# Designing a minibinder against a Streptomyces anti-sigma factor antagonist

The target was an anti-sigma factor antagonist from an unclassified Streptomyces, possibly just one domain of the protein.

Target sequence: MPDPFHTSVTTDPGGDAVLTVSGELDIVTGEELRSRLRTALDRSHTVLLDLSGVTFLDCSGLRVLLWARRQAAAEDVRLLLHAPSPAVDKILRATRLETAFTLCAPSPATAHPLLPASG

The starting binder had 70 residues: SDSLTLSELHRRFGRTRAIRRRFTAETLRSEEGRREFARRVLEADGIPEDDPDYDFIVEILVDLARRAVA

A model of the two together, with the target as the first chain:
């Protein structure tokens, strides 16, 4: 039984958004993530995508991340990937995409470039 | 490591038994075999050929497969 898919978004007054994702990214859940990312990218100057709860990522998930990078570049929005889970980290490294995205963790530093809106 | 074994490649991208059975180490040693693998994976994952990232993902999968059987 796959892990439940869940997303949440927090936006602060400075125009930053934090989108948190958990579960498996596949054809169906990837499209839901894309919809949430579309909204965040349209409304924010910086979008932090927290991938710490993602337990599985396939081509559908990878496509959404690549689409998000392209949209962020086209709209001059900063897209940051935060805390890739081991499953996501393995895939980003194997596909040689870890440099295609700006990653905020696994830095030893505790400072986070973005804070949740409630922070 | 930074690469996938053939077993890992199949587990993550060869989601159906048909793909895993068809795309063995021998098949994936050729560029044609790797490109067919990539197209079949994208088809199985529902990614249409007119997706703006289609060709880029094909190249990613080809590179993964090449390294898996290197």
């Amino acid at each position: 039984m796959p892990d439940p898919f869940h997303t949440s978004v927090t936006t602060d007054p400075g125009g930053d958004a934090v989108l948190t994702v958990s579960g498996e990214l596949d054809i169906v859940t990837g499209e839901e993530l894309r919809s949430r990312l579309r909204t965040a990218l349209d409304r924010s100057h910086t979008v932090l995508l927290d991938l710490s709860g993602v337990t599985f990522l396939d081509c559908s998930g990878l496509r959404v991340l690549l689409w998000a990078r392209r949209q962020a570049a086209a709209e001059d929005v900063r897209l940051l990937l935060h805390a890739p889970s081991p499953a996501v980290d393995k895939i980003l490294r194997a596909t040689r995409l870890e440099t295609a995205f700006t990653l905020c963790a696994p830095s030893p530093a505790t400072a986070h470039p973005l804070l949740p809106a409630s922070g | 490591s930074d690469s996938l074994t053939l077993s890992e490649l199949h587990r993550r991208f060869g989601r159906t038994r048909a793909i895993r059975r068809r795309f063995t180490a021998e098949t994936l040693r050729s560029e044609e075999g790797r490109r067919e693998f990539a197209r079949r994976v994208l088809e199985a994952d529902g990614i249409p050929e007119d997706d703006p990232d289609y060709d880029f993902i094909v190249e990613i999968l080809v590179d993964l497969a090449r390294r898996a059987v290197a």

The site lay mainly along two helical stretches of the target, Cys59 to Arg70 and Lys90 to Thr95, plus adjoining loops. It mixed hydrophobic residues (Phe56, Leu66, Ile91, Leu97) with Asp58 and several arginines.

All structures and binding outcomes here were computed, and none was measured. In each round, a script made changes to the running best, which stayed in place unless I say otherwise.

## The binder's N-terminal region and helix 5

Round 1 combined D2Y, I57A and L64A. Binder Asp2 had formed a salt bridge with target Arg93, while in helix 5, Ile57 had rested against target Arg63 and Leu66, and Leu64 against Ala94 and Thr95. Our model suggests that the trio severely hindered recognition of the target. No reliable pose emerged, perhaps because a charge pair and considerable hydrophobic surface disappeared together.

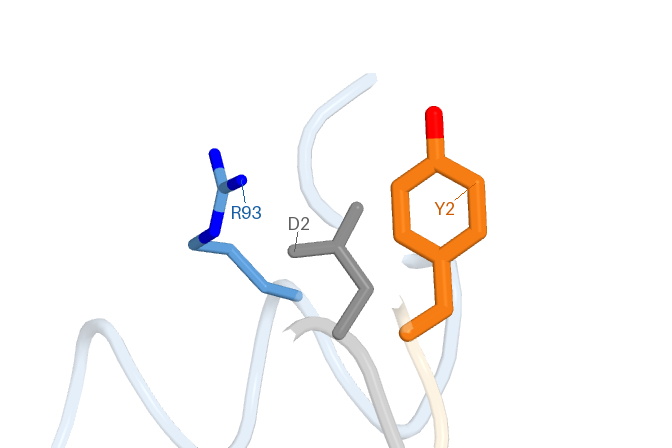
D2Y near target Arg93, overlaid on the earlier pose, with the old side chain gray, the new one orange and target residues blue. Here and below, any dashes link polar atoms that lie close in one sampled model; a bond that most other predictions lack is treated as absent in the text.

Round 2 tried S1W and V41F. Binder Ser1 had only grazed target Lys90, and Val41, in helix 4, had grazed Cys59. The predicted effect on binding: probable major impairment. The binder could not be placed with confidence. Either aromatic ring may have been too bulky for its position.

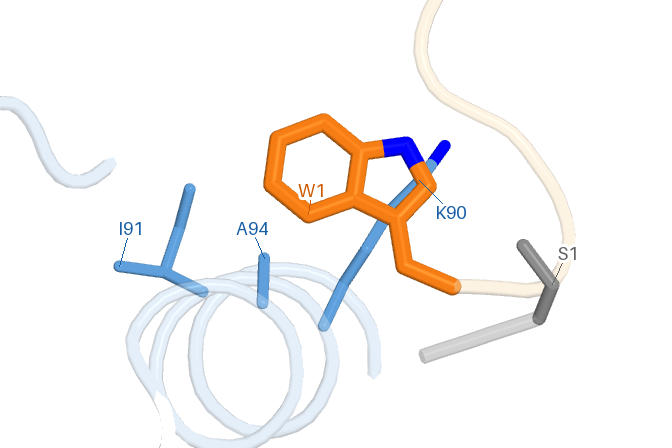
S1W beside target Lys90, Ile91 and Ala94.

Round 3 made one change in helix 1, R12Y, where the arginine had leaned on target Ile91. My guess from the modelling is that it strengthened binding. Tyr12 kept that contact and also reached target Phe56. An aromatic ring probably suited this hydrophobic patch better than a positive charge close to target Lys90. R12Y was carried forward.

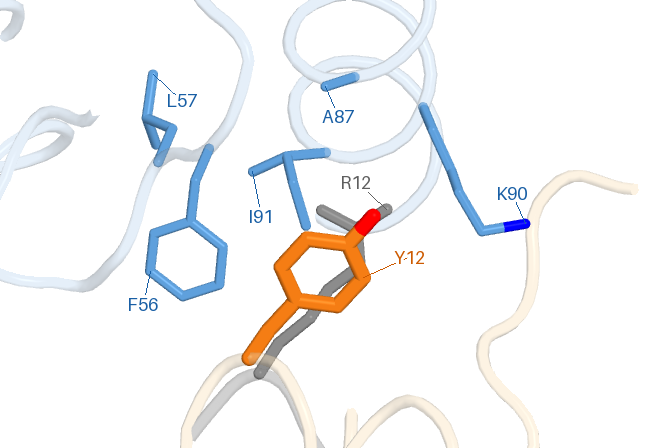
R12Y among target Phe56, Leu57, Lys90 and Ile91.

Round 4 paired D53R with L64Q. Binder Asp53 had touched target Leu66 and formed a salt bridge with Arg70, and Leu64 had covered target Ala94 and Thr95. In terms of predicted binding, the pair presumably made the binder far inferior to the running best. There was no trustworthy pose, but likely causes were an arginine facing target arginines and a polar amide replacing a hydrophobic contact.

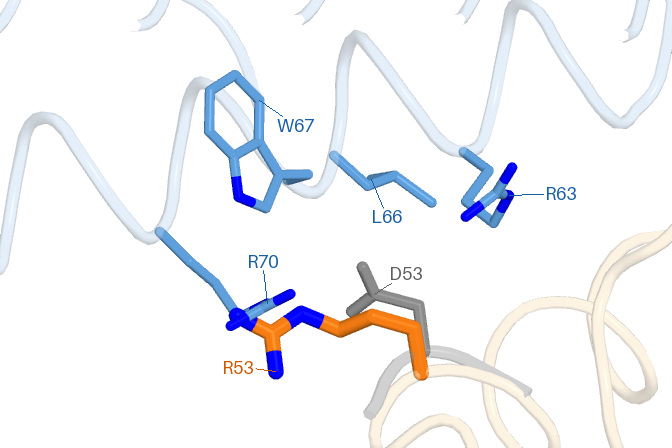
D53R overlaid on the earlier pose, near target Arg63, Leu66, Trp67 and Arg70.

Round 5 brought L42K, D51Q and I60H. Binder Leu42 had contacted target Cys59, Asp51 had paired with target Arg63, and Ile60 had sat against target Thr95 and Leu97. Our model suggests that these changes greatly hindered recognition. Again, no dependable pose was found. Making hydrophobic positions polar and neutralizing a salt bridge could each have contributed.

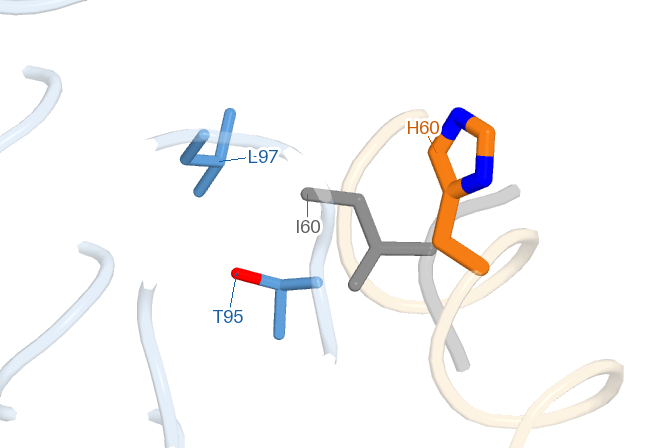
I60H overlaid on the earlier pose, beside target Thr95 and Leu97.

## Helix 4, its following loop and the interface rim

Round 6 introduced D45H, D63Y and R67I. Binder Asp45 had hydrogen bonded to target Cys59 and Ser60, close to the like charge of Asp58. Binder Asp63 had formed a salt bridge with target Arg96, and Arg67, also near Arg96, had hydrogen bonded to the backbone of target Ala94. The computed verdict on binding: probable impairment.

His45 now hydrogen bonded to target Asp58, Tyr63 hydrogen bonded to Arg96, and Ile67 only brushed Ala94. The new bonds apparently did not make up for the lost salt bridge and backbone interactions.

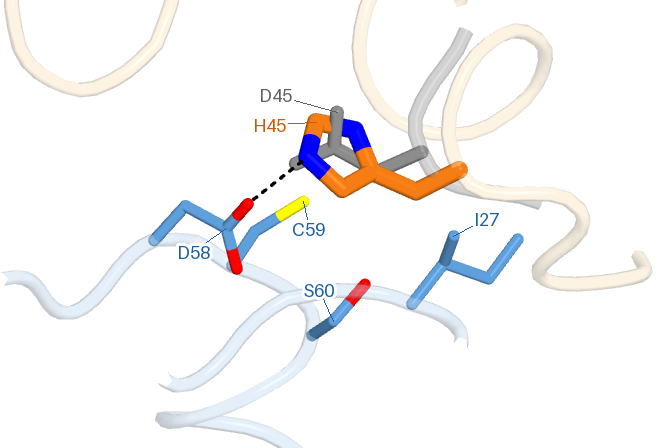
D45H with target Ile27, Asp58, Cys59 and Ser60.

Round 7 tested L4Y, E8H and F56E. Binder Leu4 had touched target Lys90 and Ala94, Glu8 had formed a salt bridge with that lysine, and the binder's own Phe56 had lain against target Leu66 and Leu97. My guess from the predictions is that the set weakened binding sharply.

Tyr4 kept only Ala94, and His8 touched Lys90 without a salt bridge. Glu56 paired with target Arg69 but lost Leu97, and an exposed charge pair was probably a poor trade for aromatic packing.

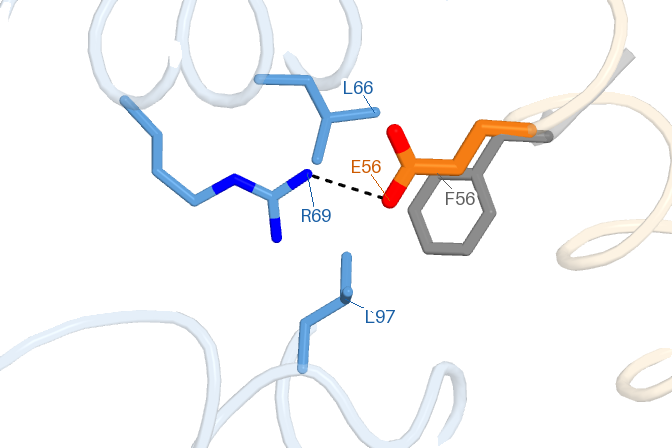
F56E near target Leu66, Arg69 and Leu97.

Round 8 combined G46Y, I47F and R67A. In the binder's loop, Gly46 had skimmed target Ile27, and Ile47 had contacted Cys59 and Arg63. Binder Arg67 had its hydrogen bond to target Ala94. For modelled binding, the changes presumably left the binder on par with the running best.

Tyr46 settled against target Ile27 and binder Pro48 reached Arg63, but Phe47 lost Cys59, Ala67 made no lasting contact, and the salt bridge to target Arg96 went. Gains and losses may have cancelled, and nothing was kept.

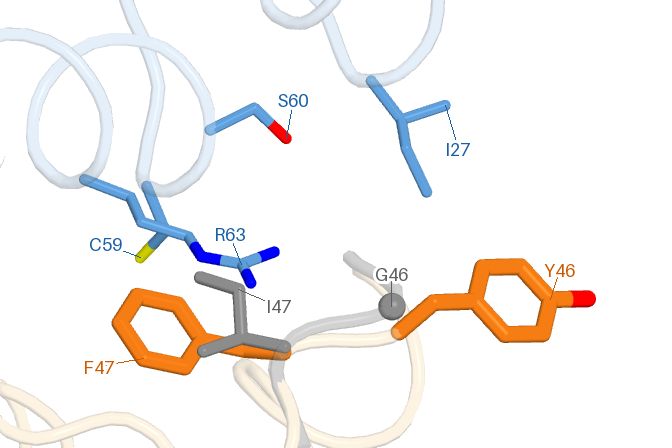
I47F and G46Y around target Ile27, Cys59, Ser60 and Arg63.

Round 9 paired D45S with I57L. Binder Asp45 had sat against target Cys59 and Ser60, near Asp58, and Ile57 against target Arg63 and Leu66. Our model suggests that the pair enhanced recognition, and both changes were carried forward.

Ser45 retained the backbone hydrogen bond to target Ser60, Leu57 kept the isoleucine's partners, and binder Tyr12 gained target Lys90. Relieving repulsion from Asp58 with a small polar residue may have helped, though neither change was tested alone.

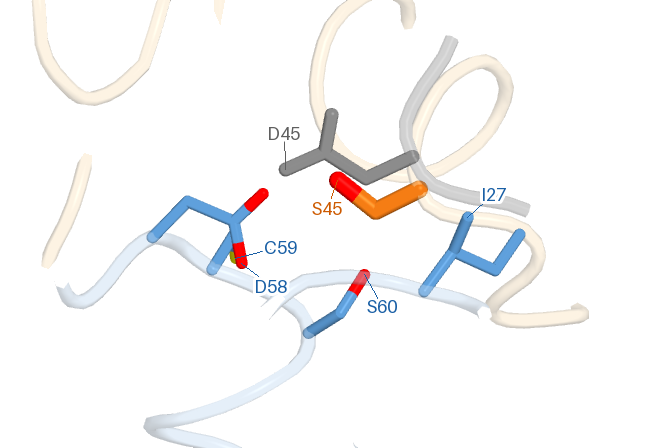
D45S with target Ile27, Asp58, Cys59 and Ser60.

Round 10 tried P48G, at a binder loop position with no persistent target contact. The predicted effect on binding: probable wash. Glycine made no lasting contact either, so the proline's rigidity seemed to matter little. The change was not kept.

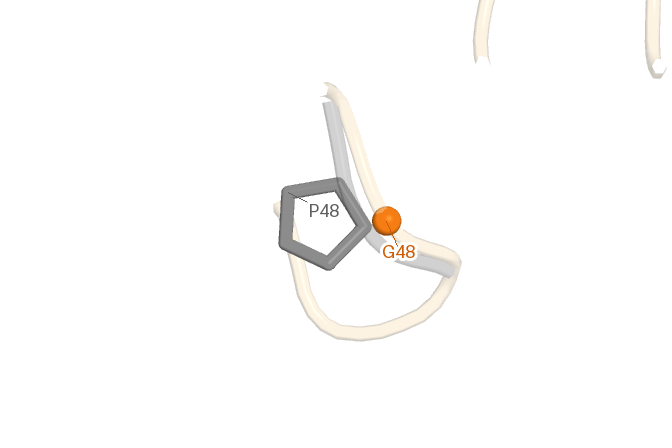
P48G, with no target residue close enough to draw.

## The hydrophobic faces of helices 5 and 1

Round 11 made I60N and L64N. Together, these binder residues had covered target Ala94, Thr95 and Leu97. My guess from the model is that the changes greatly weakened binding. Both asparagines hydrogen bonded to the target backbone, but the Leu97 contact and the packing at position 64 vanished. This patch probably favored hydrophobic cover over hydrogen bonds, consistent with the earlier substitutions at both positions.

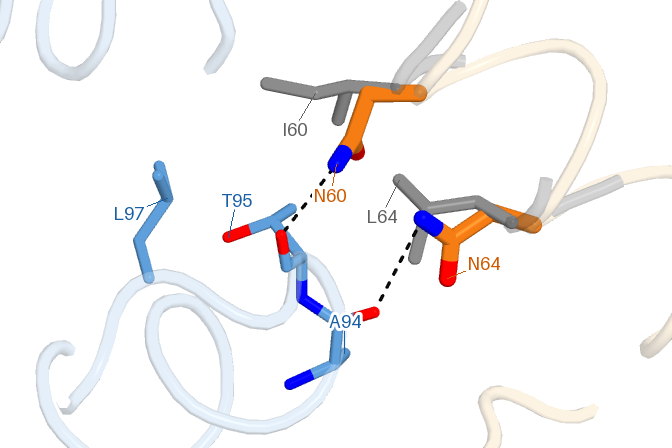
I60N and L64N facing target Ala94, Thr95 and Leu97.

Round 12 combined F13E and V41I. Binder Phe13 had contacted target Cys59 and Ile91, and Val41 had also touched Cys59. In terms of predicted binding, the result was presumably far inferior to the running best.

Ile41 still touched Cys59, but Glu13 had no lasting partner. Binder Tyr12 lost target Phe56 and Lys90, and Arg15 switched from target Asp58 to Glu24. I suspect that putting a charge in the hydrophobic cluster unsettled helix 1, although V41I could have contributed.

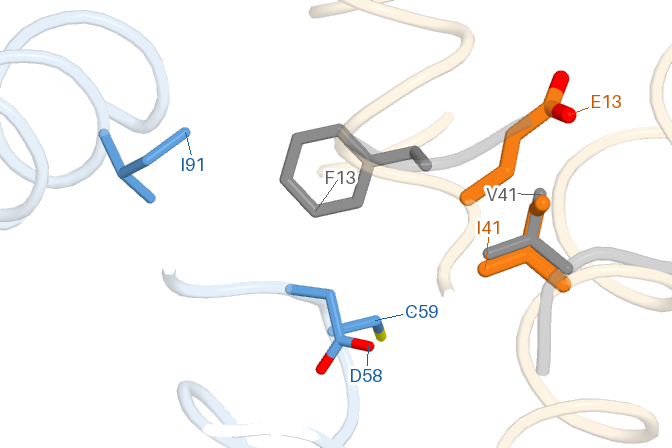
F13E and V41I near target Asp58, Cys59 and Ile91.

Round 13 introduced R11Y, F37Y and L61I. Binder Arg11 had just brushed target Phe56, Phe37 had made no stable target contact, and Leu61 had grazed Cys59. Our model suggests that the trio enhanced recognition, so all three were carried forward.

Tyr11 rested against target Phe56, while Tyr37 stayed off the target and Ile61 remained marginal. Binder Ser45 picked up a Cys59 contact as Ile47 lost one. The added aromatic contact was the most visible explanation, but it was not isolated.

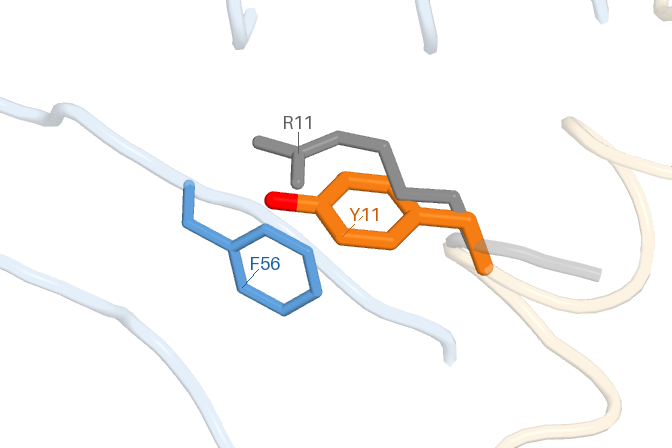
R11Y beside target Phe56.

## The salt bridges and the surface around target Cys59

Round 14 tried D2W and E8K. Binder Asp2 and Glu8 had formed salt bridges with target Arg93 and Lys90, respectively. The computed verdict on binding: probable severe impairment. Trp2 lay against target Lys90 and Ala94, Lys8 found no steady partner, and binder Leu4 lost Ala94. Removing both acids and adding a lysine probably mismatched this positively charged edge.

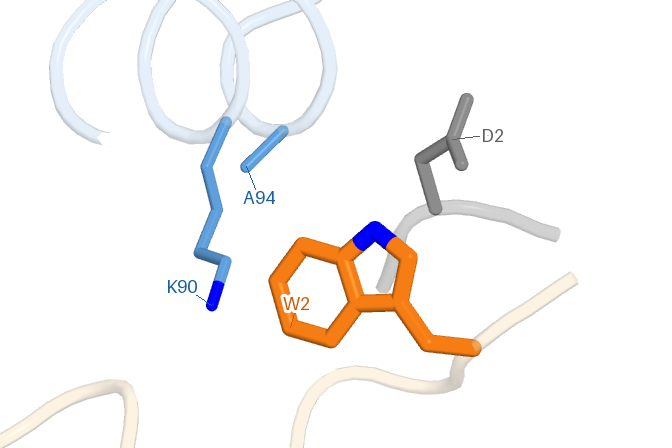
D2W near target Lys90 and Ala94, with the old binder overlaid on the new pose.

Round 15 paired S45V with D53L. Binder Ser45 had touched target Cys59 and made a backbone hydrogen bond to Ser60, and Asp53 had paired with target Arg70. My guess from the predictions is that the changes weakened binding.

Leu53 spread across target Arg63, Leu66, Trp67 and Arg70, but without a salt bridge. Val45 lost the hydrogen bond, and binder Arg15 let go of target Asp58. The extra packing apparently could not replace those polar interactions.

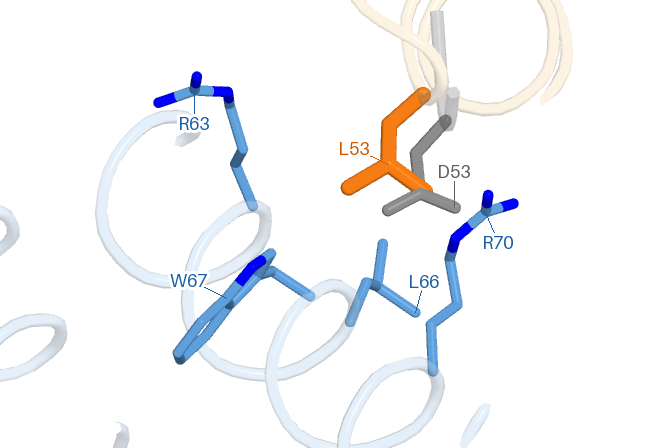
D53L among target Arg63, Leu66, Trp67 and Arg70.

Round 16 made R15A and F56I. Binder Arg15 had lain against target Phe56 and formed a salt bridge with Asp58, while binder Phe56 had contacted target Leu66 and Leu97. For modelled binding, the pair presumably left the binder inferior to the running best. Ala15 had no lasting contact and Ile56 scarcely reached Leu66, so both replacements were probably too short.

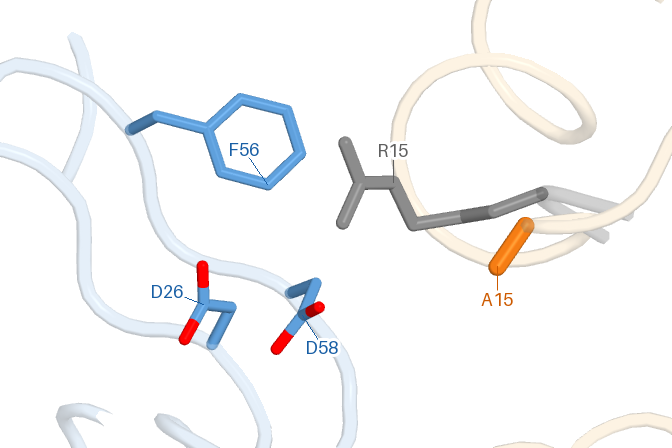
R15A near target Asp26, Phe56 and Asp58.

Round 17 tested V41L alone, where the binder's valine had sat against target Cys59. Our model suggests that it hindered recognition. Leu41 only grazed Cys59, binder Ser45 lost its contact there, and Arg15 lost its salt bridge to target Asp58. The longer side chain may have displaced its neighbors, which would also fit the rounds containing Phe41 and Ile41.

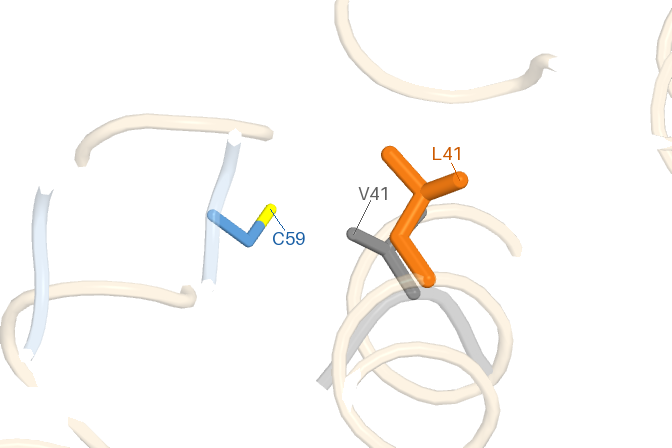
V41L beside target Cys59.

## What the target wants from a binder

The overall best came from round 13 and carried R11Y, R12Y, F37Y, D45S, I57L and L61I. It was predicted to bind far better than the starting design, with a confidently modelled interface.

Final sequence: SDSLTLSELHYYFGRTRAIRRRFTAETLRSEEGRREYARRVLEASGIPEDDPDYDFLVEIIVDLARRAVA

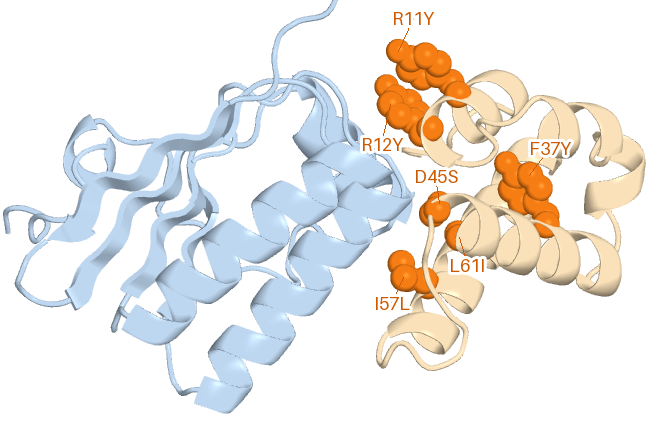
The final complex, with the target pale blue, the binder pale orange and side chains that differ from the start as orange spheres.

The predictions favored aromatic residues at binder positions 11 to 13, covering target Phe56, Ile91 and Cys59, with R12Y the only gain traced to a single change. In helix 5, they favored hydrophobic Phe56, Leu57, Ile60 and Leu64 along target Leu66, Leu97, Thr95 and Ala94. Near target Cys59, compact binder residues did best: valine at 41 and serine at 45.

Around that core, the favored design matched the target's charges. Binder Asp2, Glu8, Asp51, Asp53 and Asp63 met target Arg93, Lys90, Arg63, Arg70 and Arg96, respectively, and binder Arg15 met target Asp58.

Most of the evidence came from combined changes, but the predictions argued against making the hydrophobic positions polar or smaller, enlarging position 41, and trading salt bridges for extra packing or like charges.